The target is an LVIVD repeat protein from Cytophagales, possibly a single domain of it: MNRPTNFLLALLLVGTFLTGCMGPDEDEQPFREYYRPVYAAEQLAYRIQVQPARTLQNPGRIYVKDHLLIINERFKGFHLIDNSDPANPQPLLFLEVPGAGNMAMQGSFMYVDNMTDLLTLDLSNLQDIREVNRQKGVFDGRQNYPPMRNVAFECVDPKRGVVVGWEKADMPGKGYECFR

The starting binder is a 65-residue minibinder: MKKFTMIQIALIVSFLQYDDGEPDEIVDHVNEVAENGDEEELKEVFKKYGLDYDKYMKKVEEVLK

Folding the sequences together gives this model.
């Protein structure tokens, strides 16, 4: 005796699927990376300092000039290293240059980006590094956005200081208002 | 063979990366070709990425004059 109850259960199952809801399409975000500005007081942002050698963090480009090895720390400055003996490199100092990303050497002169300015330093005596020229505003506008395209970012608030760098952060739950 | 000075290369790279926000892979490719190649090779890299070579070289010239 085969079961008429199987047909009744099948009809009930047919009547119950259905209304399965597709949630809203919430996966379409224009940006997957979010950055926030790092602020400093203006007088600190445009001041360079020679500091004792320290541990390398967030390395950028590496430059070699004669026996000097110079390593950028993004937005912070440059590590100077004596590489006269490649088997025994000797850290010499950290040159603090807020906003720095690139440099060049010509003779004993070092050209660096300090915020919006092109700075020239005389490195002929590493115990007495001197600023010998500053061309203001060469890089005007850099403070307004991170040095990446296709990112979202926390909008700059000028009341908090000047922007000396950018760091990756978590997207806010409410989303973002600034992007590039 | 025309070579770029290290100052010229640093300015090109700085304008591309920090002013215009070009991706690291584009900036690194421009830097490598500017250090190791010639002007025609660099123009080809700019063309590949849709970048205006004359615009950047004019900006560099204005800084260095």
């Amino acid at each position: 005796m085969n079961r008429p109850t199987n047909f009744l259960l099948a009809l009930l199952l047919v009547g119950t699927f259905l209304t399965g809801c597709m949630g809203p399409d919430e996966d379409e975000q224009p940006f997957r990376e979010y950055y926030r500005p790092v602020y400093a007081a203006e007088q600190l942002a445009y001041r360079i300092q020679v500091q004792p050698a320290r541990t390398l963090q967030n390395p950028g480009r590496i430059y070699v000039k004669d026996h000097l090895l110079i390593i950028n720390e993004r937005f912070k400055g440059f590590h100077l290293i004596d590489n006269s003996d490649p088997a025994n490199p000797q850290p010499l100092l950290f040159l603090e240059v807020p906003g720095a990303g690139n440099m060049a050497m010509q003779g004993s002169f070092m050209y660096v980006d300090n915020m919006t300015d092109l700075l020239t330093l005389d490195l002929s005596n590493l115990q007495d590094i001197r600023e010998v020229n500053r061309q203001k505003g060469v890089f005007d506008g850099r403070q307004n956005y991170p040095p990446m395209r296709n990112v979202a970012f926390e909008c700059v608030d000028p009341k908090r200081g000047v922007v000396v760098g950018w760091e990756k952060a978590d997207m806010p739950g409410k989303g973002y208002e600034c992007f590039r | 063979m025309k070579k770029f000075t290290m100052i010229q290369i640093a300015l090109i790279v700085s304008f591309l990366q920090y002013d215009d926000g070009e991706p690291d892979e584009i900036v690194d490719h421009v830097n490598e070709v500017a250090e190791n190649g010639d002007e025609e090779e660099l123009k080809e890299v700019f063309k590949k990425y849709g970048l205006d070579y004359d615009k950047y070289m004019k900006k560099v010239e204005e800084v260095l004059k």

The site spans several target strands and neighboring loops. Binder helix 1 makes most of the contacts: I7 rests on target A104 and Y111, L11 and F15 cover the hydrophobic target pair V138 and F139, and Y18 lies against target G101, R142 and P147. Target arginines are prominent: R142 pairs with binder D19 and hydrogen-bonds to S14, R149 pairs with binder E22, and R61 pairs with binder D28.

All structures and binding outcomes here are model predictions, and none is a measurement. Each mutant is built on and compared with the template, the best design so far.

## Mutant 1: Y18G+D19H

If the binder is edited by Y18G+D19H, it is predicted to bind the target far less strongly. Glycine gives up nearly all the packing of the tyrosine in helix 1. H19 touches target F139 and R142 and hydrogen-bonds to the D140 backbone, but the salt bridge to R142 is gone. Lost packing and glycine's poor helix propensity are plausible causes, though the two changes cannot be separated. The starting design remains the template.

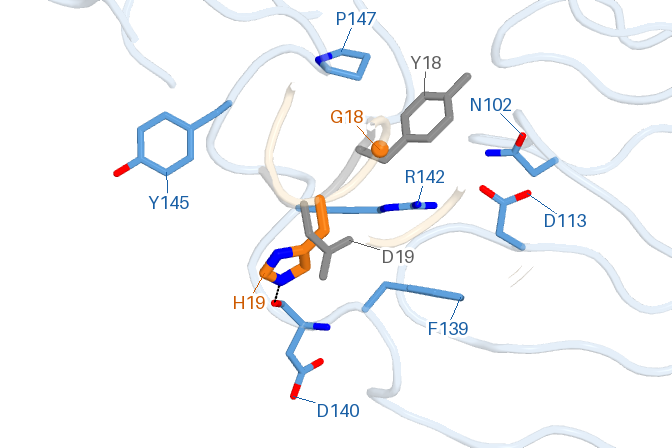
D19H and Y18G near target F139, D140, R142 and P147, with old side chains in gray, new ones in orange and target residues in blue. The close-ups each come from a single predicted structure, whose polar contacts are dashed; the description keeps to bonds found in a majority of the models.

## Mutant 2: D20E+E22P

If the binder takes on D20E+E22P, its predicted engagement with the target is severely impaired. D20, at the end of helix 1, only grazes target R149 and R180, while E22 in the following loop forms a salt bridge with R149. The mutant cannot be placed reliably on the target. Proline removes a charge and restricts the backbone, which may distort the loop. Neither change is kept.

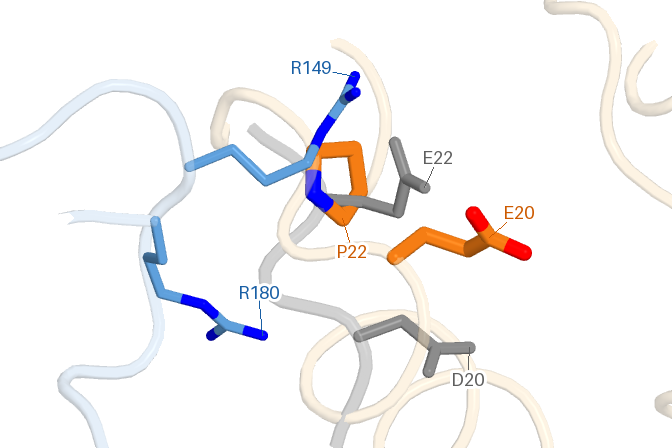
D20E and E22P laid onto the template's pose, beside target R149 and R180.

## Mutant 3: V13P+D19Q+E22L+N31E

If V13P+D19Q+E22L+N31E goes ahead, the template is expected to remain by far the better binder. In the template, V13 leans on target R61, which N31 of helix 2 hardly reaches. No dependable complex emerges for the mutant. Proline probably disrupts the middle of helix 1, and neutral Q19 and L22 cannot form the salt bridges to target R142 and R149.

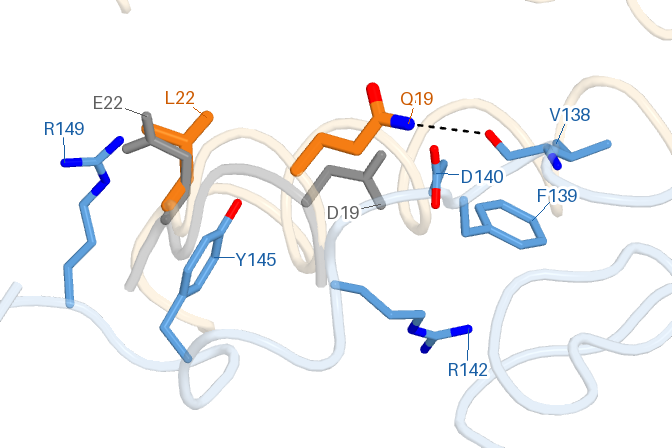
D19Q and E22L with target F139, R142, Y145 and R149.

## Mutant 4: Y18D+D19E

The modelled interface after Y18D+D19E is much less stable, so the template stands. The mutant's position on the target is uncertain. Aspartate offers little of the surface that Y18 lays against target G101, R142 and P147, and E19 holds its charge farther from the helix than D19 does. Extra negative charge near an arginine apparently does not compensate.

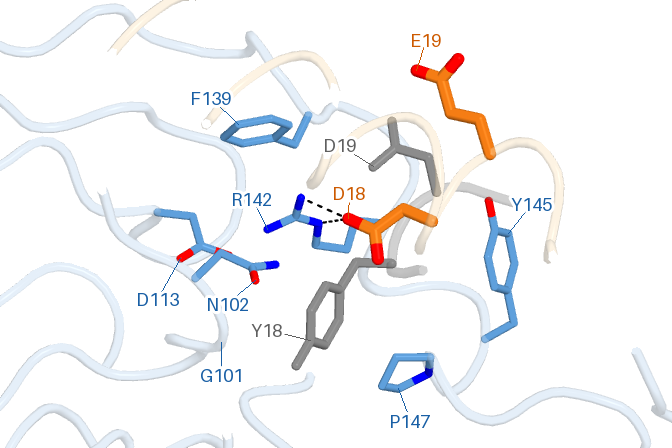
Y18D and D19E with target G101, R142, Y145 and P147.

## Mutant 5: L11V+Y18E+D19E

In the prediction, L11V+Y18E+D19E is highly unfavorable to binding, and it is dropped. The binder sits differently: position 11 leaves target F139 for I62, while E18 and E19 both form salt bridges with target R61 in place of the old contacts around R142. These new ion pairs belong to a poorer arrangement, so gaining a salt bridge is not in itself evidence of progress.

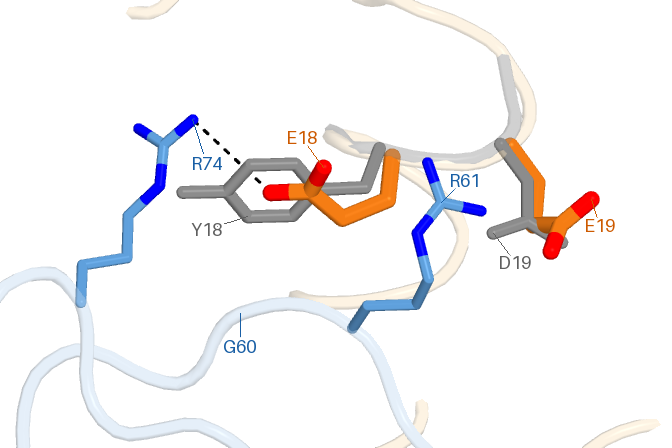
Y18E and D19E near target G60, R61 and R74, with the old binder laid onto the new pose.

## Mutant 6: D20Y+V63F

For the D20Y+V63F mutant, the computed strength of binding shrinks sharply. In the template, V63 of helix 4 touches target V138, and D20 lies at the fringe of target R149 and R180. The mutant has no trustworthy bound structure. Phenylalanine may crowd a contact suited to valine, and tyrosine removes an acid near two arginines. The template is unchanged.

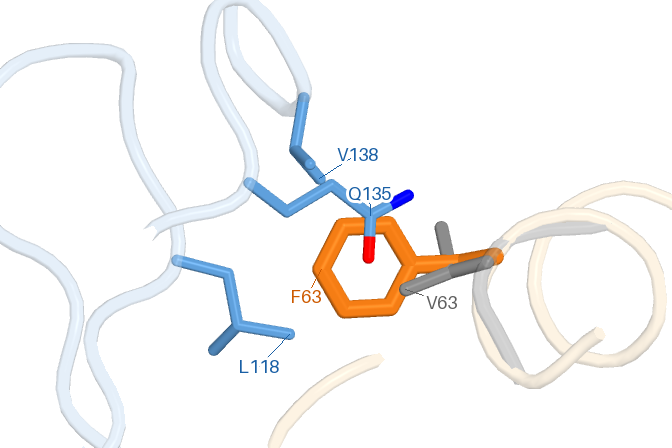
V63F laid onto the template's pose, beside target L118, Q135 and V138.

## Mutant 7: I7E+S14E

Edited by I7E+S14E, the binder is expected to bind much less strongly, and both changes are discarded. They put charges on the contact face of helix 1, where I7 meets target A104 and Y111 and the small S14 hydrogen-bonds to target R142. The new contacts cannot be assigned, but the cost of burying glutamates is a reasonable explanation.

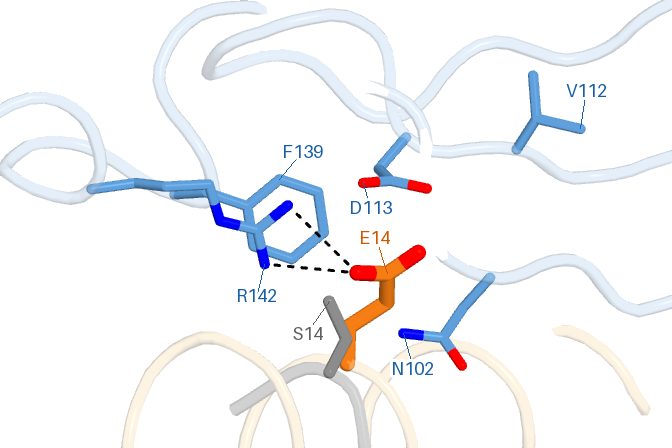
S14E among target N102, D113, F139 and R142.

## Mutant 8: S14G+F15I+Y18M+V63I

If the binder takes on S14G+F15I+Y18M+V63I, its modelled engagement is greatly impaired. The changes remove a hydroxyl that bonds to target R142, strip two aromatic rings from helix 1 and enlarge the helix 4 residue beside target V138. No convincing placement results. Poorer packing around target V138, F139 and R142 is plausible, but no single change can be blamed. The template stays.

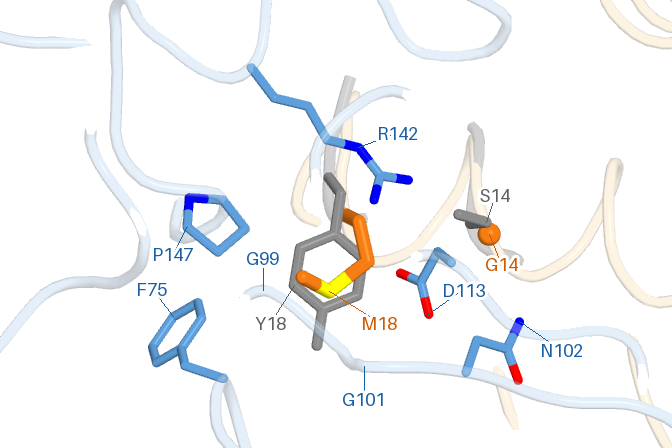
Y18M and S14G with target G101, N102, R142 and P147.

## Mutant 9: I7V+V13F+D19E+E22N

If I7V+V13F+D19E+E22N goes ahead, the template is predicted to stay well ahead as a binder. V7 offers less surface to target A104 and Y111, F13 adds bulk by target R61, and the partners of target R142 and R149 are respectively lengthened and neutralized. With the bound geometry unresolved, the contacts do not say which change matters.

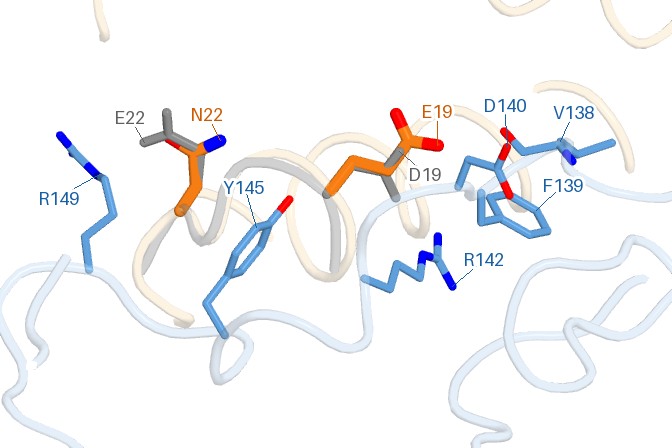
D19E and E22N laid onto the template's pose, near target R142, Y145 and R149.

## Mutant 10: A10F+V13K+D19T+N31T

The interface after A10F+V13K+D19T+N31T is predicted to be more stable. A10 in helix 1 scarcely reaches the target strands, whereas F10 nestles among target N102, M103, A104, Y111, V112, D113, L118 and F139. Binder S14 shifts its side-chain hydrogen bond from target R142 to N102.

The other changes look less helpful: K13 brings a positive charge close to target R61, T19 loses the salt bridge to target R142, and T31 makes no lasting contact. Filling the pocket at position 10 is thus the likeliest source of the gain, although it is not tested alone. All four changes enter the template.

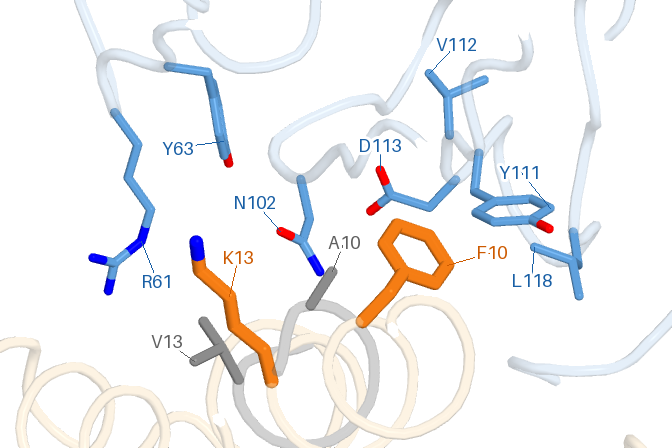
A10F and V13K with target R61, N102, Y111, D113 and L118.

## Mutant 11: M6Y+G21L

Placed in the new template, M6Y+G21L seems very unfavorable to predicted binding. M6, early in helix 1, brushes target A104, M105 and Q106, and loop residue G21 bonds backbone to backbone with target R149. The mutant finds no well-defined position. Leucine may resist a loop shape that glycine allows, or tyrosine may be too bulky. Neither is carried forward.

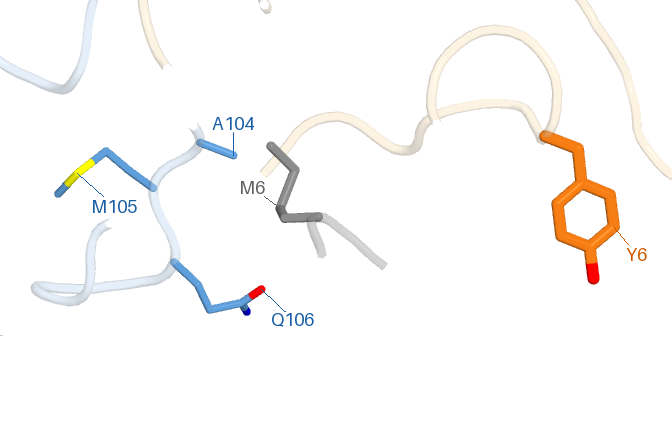
M6Y laid onto the template's pose, beside target A104, M105 and Q106.

## Mutant 12: K13A+T19D+E22N

For the K13A+T19D+E22N mutant, the computed strength of binding grows. A13 removes the like charge beside target R61, and D19 restores the salt bridge to target R142. N22 holds target R149 by a hydrogen bond instead of a salt bridge. Binder M6 gains packing against target M105, while G21 loses its backbone bond. Better charge matching at positions 13 and 19 plausibly outweighs the losses. This mutant becomes the template.

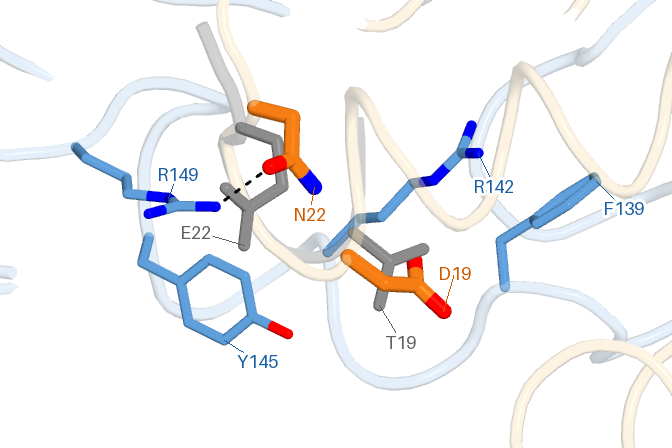
T19D and E22N with target F139, R142, Y145 and R149.

## Mutant 13: L11E+S14G+N22A+D24M

If the binder is edited by L11E+S14G+N22A+D24M, it is predicted to bind far less strongly. In the template, L11 and S14 lie against target F139, S14 and N22 hydrogen-bond to target N102 and R149 respectively, and D24 of helix 2 skims target R61. The mutant's own contacts are uncertain, but a charge beside F139 and the loss of two hydrogen-bonding side chains could each hurt. The template is retained.

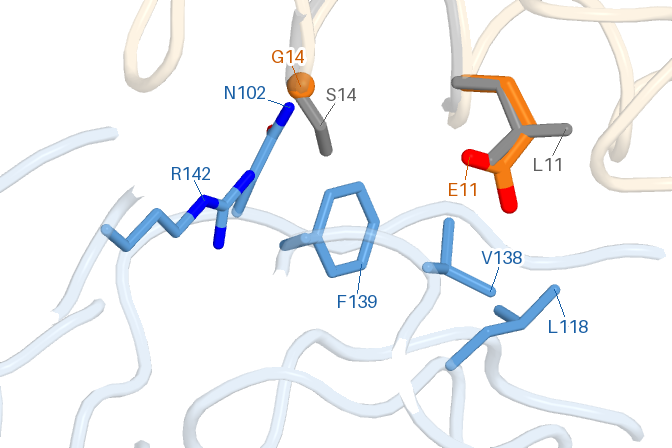
L11E and S14G laid onto the template's pose, near target N102, V138, F139 and R142.

## Mutant 14: F10Y+F15Y+D20L+V63S

If the binder takes on F10Y+F15Y+D20L+V63S, its engagement is expected to be heavily impaired. Y10 still occupies the pocket and adds a hydrogen bond to the target D113 backbone. However, Y15 and S63 both lose packing against target V138, L20 loses the backbone bond to target R149, and binder D19 loses its links to target R142 and R180. These scattered losses, perhaps with the cost of burying a hydroxyl, appear to dominate. None of the changes is kept.

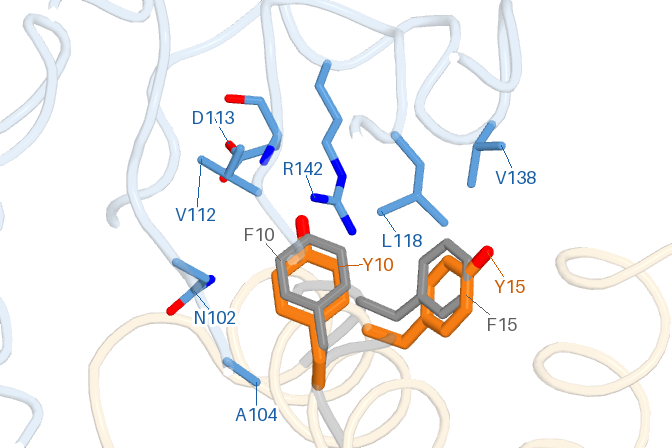
F10Y and F15Y with target N102, D113, L118, V138 and R142.

## Mutant 15: I7S+F10L+Q17M+D28E

If I7S+F10L+Q17M+D28E goes ahead, the template remains the better predicted binder by a wide margin. No reliable complex is obtained. Serine presumably cannot replace I7 against target Y111 and L118, and leucine may underfill the pocket around F10. The other changes alter a glancing contact at position 17 and lengthen the acid paired with target R61, with unknown effect.

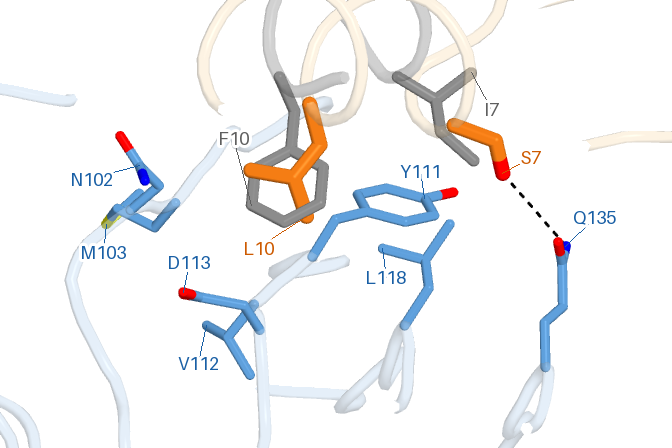
F10L and I7S with target N102, Y111, D113 and L118.

## Mutant 16: Y18L+T31F

The modelled interface after Y18L+T31F is more stable. L18 keeps contact with target R142 and trades P147 for G101 and D113. On helix 2, T31 hardly touches the target, whereas F31 lies against target Y63 and A104. Binder M6 also reaches Y63, and binder Q17 settles against target R61. The wider nonpolar contact may explain the gain, though the credit cannot be divided between the changes. Both are kept.

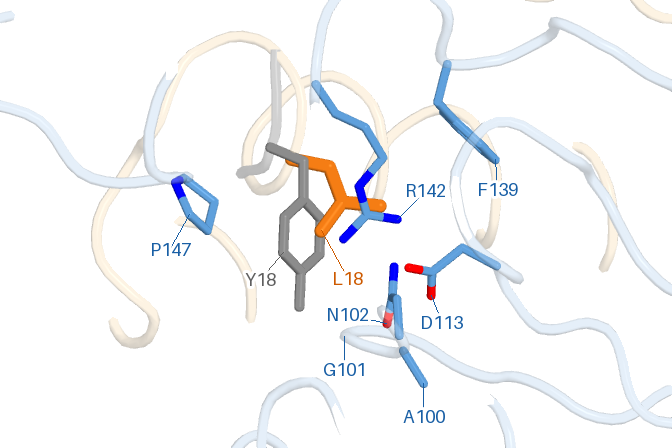
Y18L with target G101, D113, R142 and P147.

## The final design

Mutant 16 is the best design overall and is predicted to bind far better than the start. Its net changes are A10F+V13A+Y18L+E22N+N31F.

Final sequence: MKKFTMIQIFLIASFLQLDDGNPDEIVDHVFEVAENGDEEELKEVFKKYGLDYDKYMKKVEEVLK

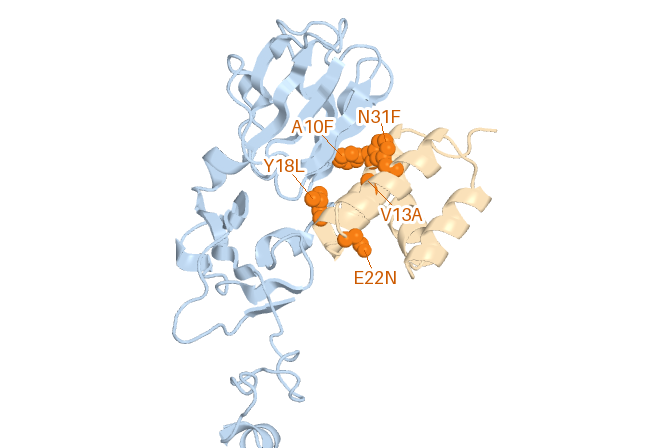
The final complex, with the target in pale blue, the binder in pale orange and side chains that differ from the start as orange spheres.

## What the target wants

Every mutant combines changes, so preferences at single positions are inferences. The predictions favor a hydrophobic face on binder helix 1, centered on F10 in the pocket lined by target A104, Y111, L118 and F139. Binder M6, I7, L11 and F15 extend that face, and leucine or tyrosine at 18 covers target R142. Binder F31 adds an aromatic contact with target Y63, and binder V63 meets target V138.

Around this core, they favor serine at binder position 14 to bond with target N102, a small neutral residue at 13, and aspartates at 24 and 28 for target R74 and R61. Aspartate also suits position 19, though its salt bridge is absent from the final model. Binder residues 19 to 21 hold target R180 and R149 through backbone hydrogen bonds, which argues for preserving that turn.

The predictions disfavor designs with acids at binder positions 7, 11, 14 or 18, glycine at 14 or 18, proline at 13 or 22, or larger side chains at 20 and 21. Although the site is rich in arginine, it appears to reward acids at the rim and well-fitted nonpolar side chains in the center.